# Fitting a nanobody to the strand and helices of a glyoxalase family protein

This site on a glyoxalase family protein posed a mixed chemical problem. A strand presented backbone groups that need hydrogen-bond partners once water is displaced, while the neighboring helices offered small side chains to pack against, interspersed with charges. A binder had to cover that surface without leaving buried polar groups unsatisfied.

Target sequence: MLDHLFLTVSDTDRSVRFYTEVLAPLGITVRHDYDGKEGPPGHPDLKGFGAQGRIFFWLREGTVAPAAVHVGFVARNQTMVNEAYASAMRAGASDNGAPGARLHYDPRYYAAGVFDPDGYSLEFVYKEWQHPQP

Starting nanobody: QWQLVESGGGLVQAGGSLRLSCTASGFTDSLDVMGWYRQTAGNEREWVAFIYKDGSTYYADSVKGRFTISRDNAKNTVYLQMNSLKPEDTAVYYCATTTVTRGRANEYWGQGTPVTVSS

Every structure and binding outcome described here was computed, not measured. Numbering is sequential along each chain and follows no antibody scheme; residues belong to the nanobody unless marked as the target's.

At the start, D32 in CDR1 and D54 in CDR2 formed salt bridges with target R31. Elsewhere in CDR2, Y52 hydrogen-bonded to the backbone of target T29, F50 rested against that threonine, and Y58 lay on a helix. CDR3 covered target V30, H32, G53 and I55, while framework W47 met target A24 and P25. A script chose the substitutions, applying each set to the best design so far.

## Step 1: Y52I+E107K

Y52I+E107K ranked lower than the starting design and was dropped. Besides its backbone bond, Y52 had packed against target T20 and R31, and E107 in CDR3 had bonded to the backbone of target Q52. Isoleucine lacks a hydroxyl and lysine reverses the charge, so either could have been costly, but the variant could not be placed reliably.

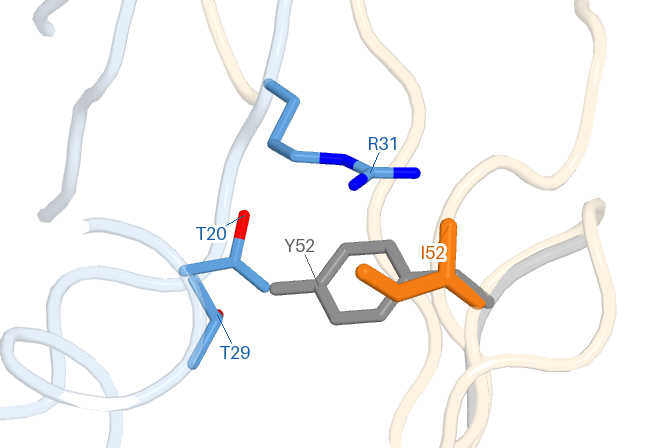
Y52I near target T20, T29 and R31, overlaid on the earlier pose, with the old side chain gray, the new one orange and target residues blue. Only one of the repeated predictions is pictured each time, with dashes for its possible hydrogen bonds; only those that persist from model to model count as bonds in the text.

## Step 2: D32N+F50Y

D32N+F50Y was predicted to boost binding and became the best design so far. Position 32 exchanged its salt bridge with target R31 for a hydrogen bond to that residue's backbone. Y50 kept the contact with target T29 and also reached target A24, while V33 settled against target T29. Backbone recognition and broader packing plausibly outweighed the lost charge pair, although neither substitution was tested alone.

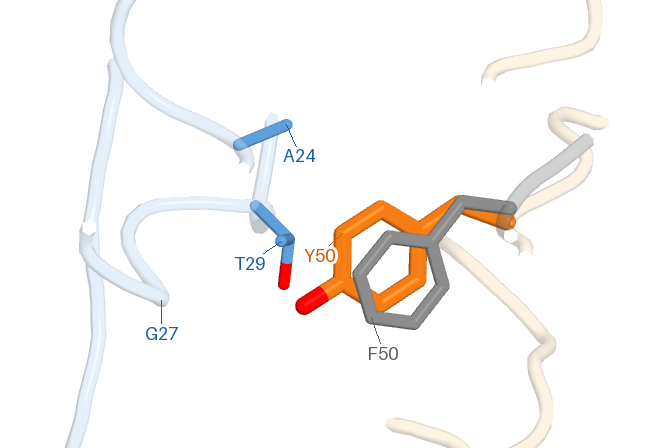
F50Y beside target A24, G27 and T29.

## Step 3: N32E+V33R

With N32E+V33R, predicted binding was greatly reduced. N32 had bonded to the backbone of target R31, and V33 had touched target T29. Both CDR1 replacements were longer and charged, but no dependable model of the complex emerged to show what they did.

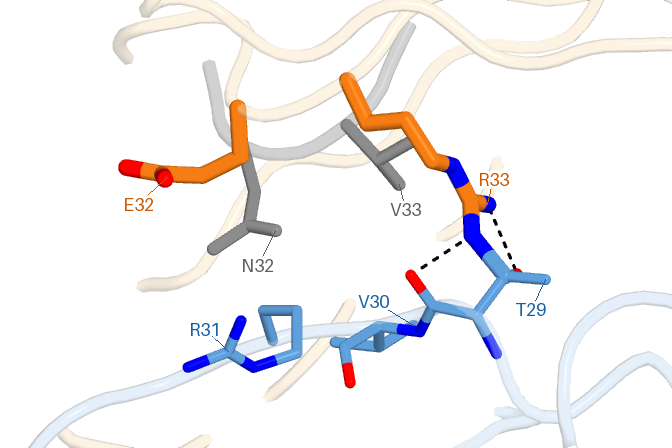
N32E+V33R along target T29, V30 and R31.

## Step 4: V33R+Y58I

V33R+Y58I ranked lower. Where valine had only packed, R33 hydrogen-bonded to the backbone and side chain of target T29 and lay across target V30. I58 kept target T20 but traded target E21 for target A24 and T29. Meanwhile W47 lost target P25, Y50 lost target A24, and E107 lost its bond to target Q52. Those losses may have outweighed the local gains.

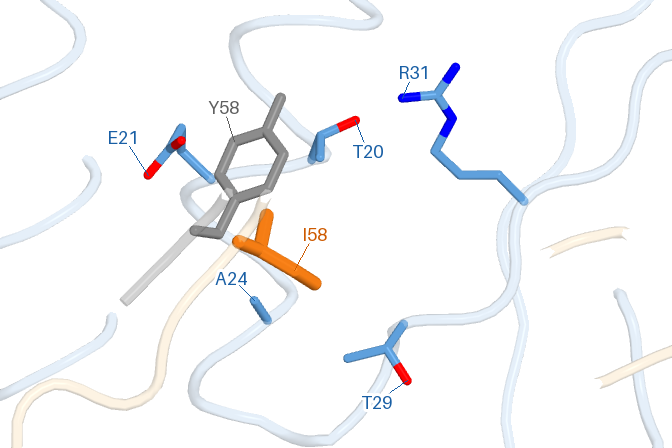
Y58I among target T20, E21, A24, T29 and R31.

## Step 5: N32E+Y58I

N32E+Y58I was predicted to diminish binding sharply. It removed the amide that had bonded to the backbone of target R31 and the ring that had covered target T20 and E21. The nanobody's position became uncertain, leaving no new contacts to interpret.

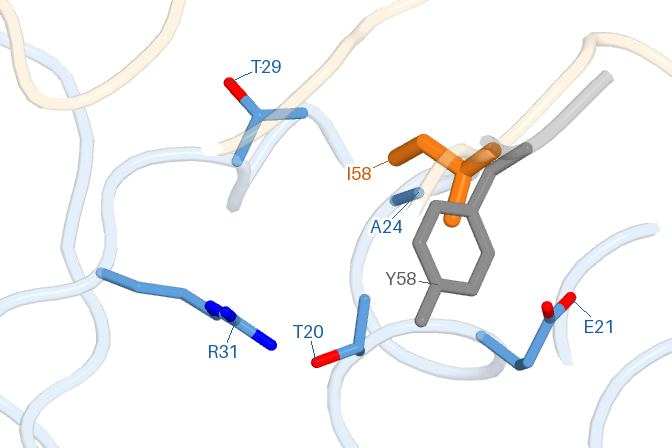
Y58I with target T20, E21, A24, T29 and R31.

## Step 6: V33Y+R104Q

V33Y+R104Q ranked far lower. V33 had sat against target T29, whereas R104 in CDR3 had only grazed target G53. A rigid ring may fit poorly so close to the strand, but without a trustworthy binding orientation the two effects could not be separated.

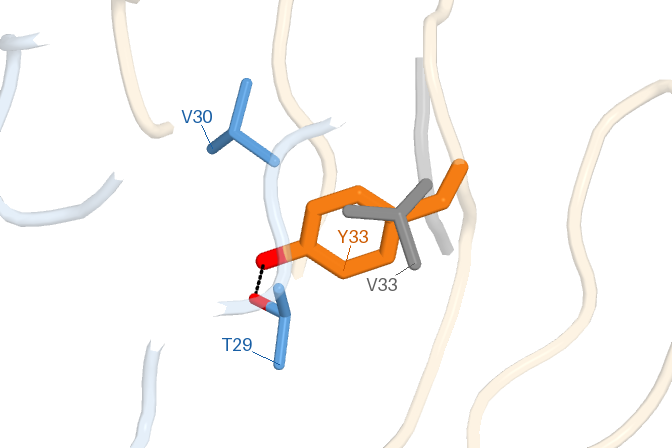
V33Y next to target T29 and V30.

## Step 7: N32F+T98W+G103I

Predicted binding was much reduced by N32F+T98W+G103I. N32 had supplied a backbone hydrogen bond; in CDR3, T98 had packed against target V30 and G103 had brushed target I55. All the replacements added hydrophobic bulk, so crowding was a possible cause, though no convincing complex was available to check it.

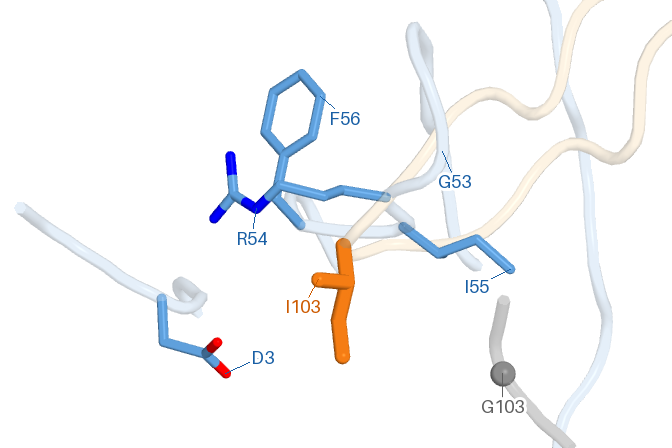
G103I laid onto the earlier pose, near target G53, R54, I55 and F56.

## Step 8: Y52R+Y58H+T98N

Y52R+Y58H+T98N ranked far lower, leaving the step 2 design in place. Both tyrosines had leaned on target T20, and T98 on target V30. The variant found no reliable placement. Arginine at 52 would replace a ring lying against target R31 with a like charge, one plausible liability among several.

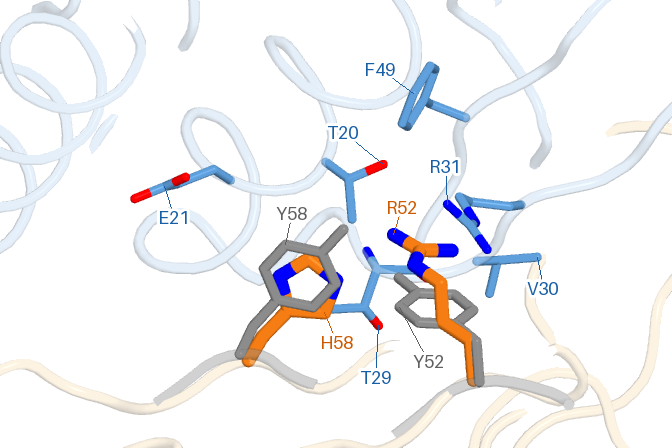
Y52R+Y58H superimposed on the earlier pose, with target T20, E21, T29 and R31.

## Step 9: N32E+V33R+Y58I

N32E+V33R+Y58I improved predicted binding and was carried forward. E32 left the backbone of target R31 to pack against and hydrogen-bond with target H32. R33 engaged target T29 and V30 as in step 4, and I58 lay on target T20 and T29. The gain came although W47 lost target P25, Y50 lost target A24, and framework D61 gave up its salt bridge with target R90 and approached the like-charged target E83.

Every pair drawn from these substitutions had ranked lower, in steps 3, 4 and 5. Comparison with step 4 showed that N32E helped once the other two were present, perhaps because together they positioned the glutamate to reach the histidine.

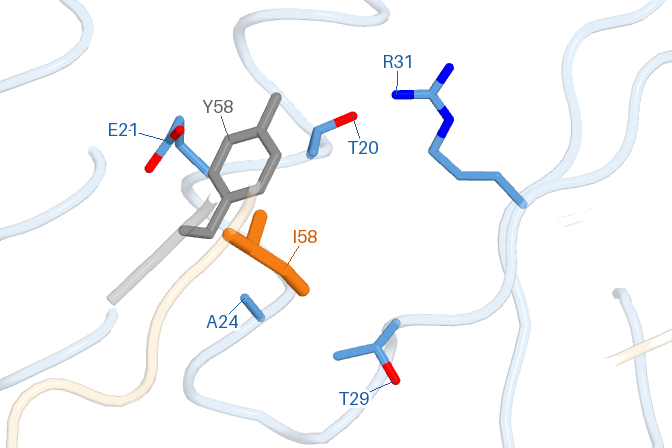
Y58I facing target T20, E21, A24, T29 and R31.

## Step 10: R33H+Y52L

R33H+Y52L was predicted to diminish binding severely. Both outgoing residues had hydrogen-bonded to the backbone of target T29. Histidine has less reach than arginine, and leucine's side chain cannot hydrogen-bond, so the hold on the strand may have been lost; the modelled complex was too uncertain to confirm this.

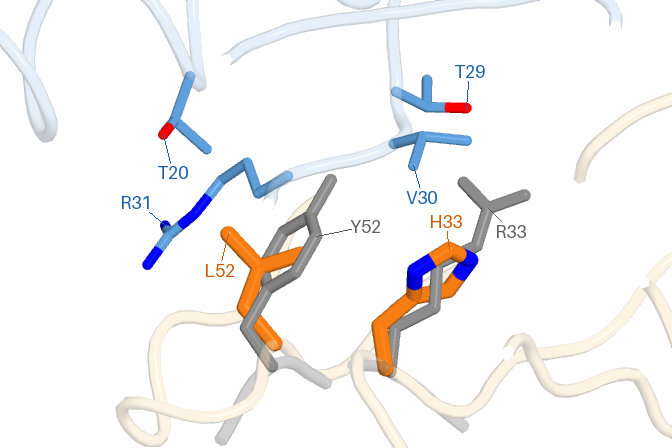
R33H+Y52L overlaid on the earlier pose, beside target T20, T29, V30 and R31.

## Step 11: R33Q+Y50F

R33Q+Y50F ranked higher and became the best design so far. Whereas arginine's hydrogen bonds had centered on target T29, Q33 bridged the backbones of target T29 and R31. An amide both donates and accepts hydrogen bonds, which probably suited the strand's exposed carbonyl and NH groups. Y50 had no longer held a consistent contact, but the restored F50 packed against target T29, and W47 gained a bond to the backbone of target A24. The credit belonged to the pair.

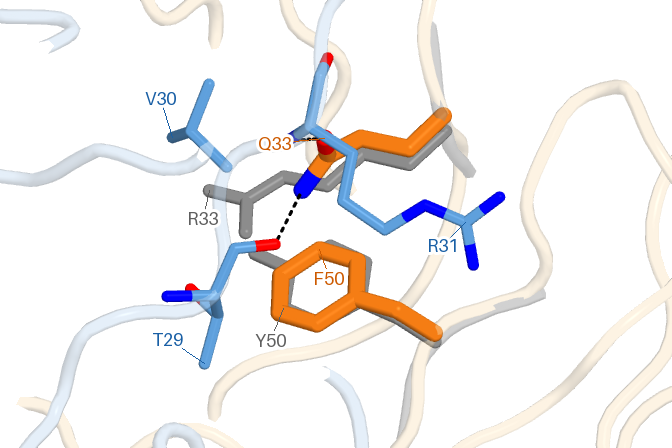
R33Q+Y50F alongside target T29, V30 and R31.

## Step 12: E32D+Q33A+E107Q

E32D+Q33A+E107Q greatly reduced predicted binding. The shorter D32 lost target H32 and merely skimmed target R31, A33 could not replace glutamine's backbone bonds, and F50 slipped off target T29. Position 107 went from a marginal contact with target V30 to nothing consistent, making the CDR1 losses the likelier explanation.

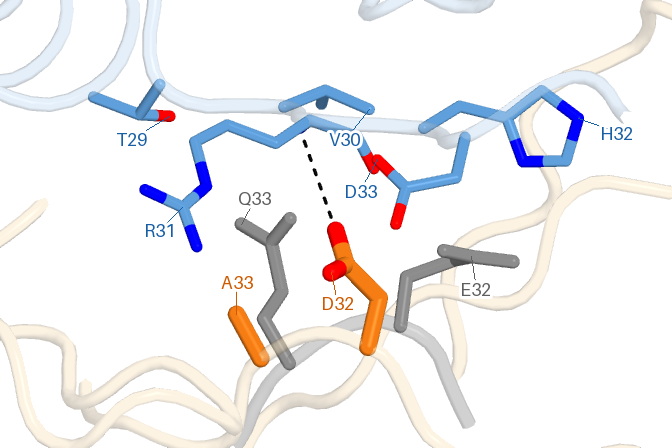
E32D+Q33A along the target strand from T29 to D33.

## Step 13: I58H+G103T

I58H+G103T ranked far lower. H58 gave up isoleucine's contact with target T29 but packed against target T20, E21 and A24, hydrogen-bonding to the glutamate. T103 reached target W58, whereas glycine had only skirted target G53 and I55. In the framework, Y37 gained a bond to target T29, W47 lost that residue, and D61 left target E83. These mixed changes did not readily explain so large a drop.

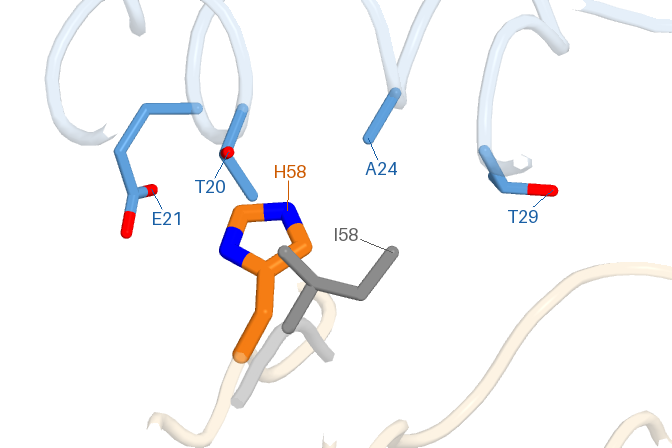
I58H amid target T20, E21, A24 and T29.

## Step 14: Q33T+Y52L

For Q33T+Y52L, predicted binding was sharply reduced. Q33 and Y52 had both bonded to the target strand's backbone, and their replacements yielded no credible binding orientation. As in step 10, a shorter side chain at 33 and the missing tyrosine hydroxyl may have left that backbone without partners.

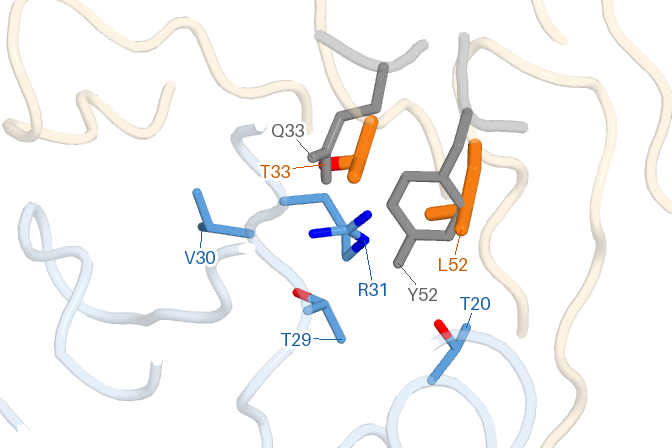
Q33T+Y52L near target T20, T29, V30 and R31.

## Step 15: E32D+Q33V+V100Y

E32D+Q33V+V100Y was predicted to diminish binding greatly. D32 kept the hydrogen bond to target H32 but not the packing, and V33 hardly reached target T29. In CDR3, Y100 retained valine's contacts with target H32 and I55 and added target W58. That extra surface apparently could not offset the weakened CDR1 contacts, though the tyrosine may have carried its own cost.

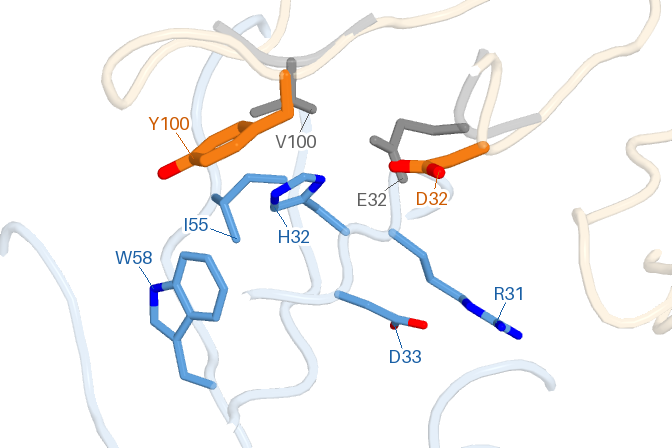
E32D+V100Y with target R31, H32, D33, I55 and W58.

## What this target wants from a binder

The best design overall came from step 11. It carried D32E+V33Q+Y58I relative to the start, ranked far higher, and had a confidently predicted interface.

Final sequence: QWQLVESGGGLVQAGGSLRLSCTASGFTDSLEQMGWYRQTAGNEREWVAFIYKDGSTIYADSVKGRFTISRDNAKNTVYLQMNSLKPEDTAVYYCATTTVTRGRANEYWGQGTPVTVSS

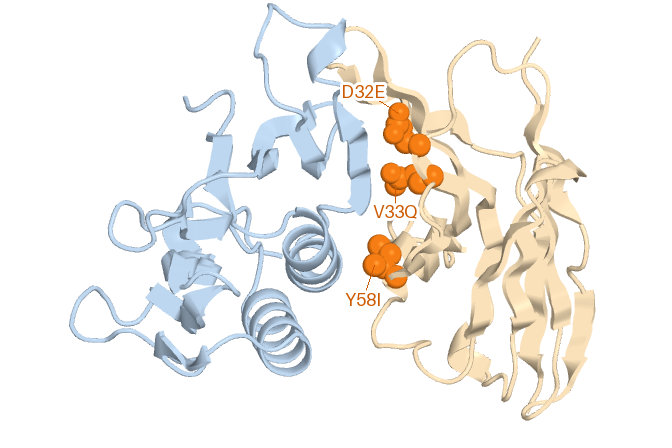
The final complex, with the target pale blue, the nanobody pale orange and the side chains of D32E+V33Q+Y58I as orange spheres.

The predictions favored polar side chains that reached the target strand: glutamine at 33 and tyrosine at 52 for its backbone, glutamate at 32 for target H32, and D54 and S56 for target R31. Around these, they favored hydrophobic packing by W47, F50 and I58 over target T20, A24 and T29. Compact CDR3 residues completed the interface, with T98 on target V30, V100 on target H32 and I55, and A105 bonded backbone to backbone with target G53.

The predictions disfavored variants that replaced Y52, shortened Q33 or added bulk to CDR3, although each such change came with other substitutions. Positions 32, 33 and 58 were best judged as a group, since substitutions that ranked lower in pairs ranked higher together.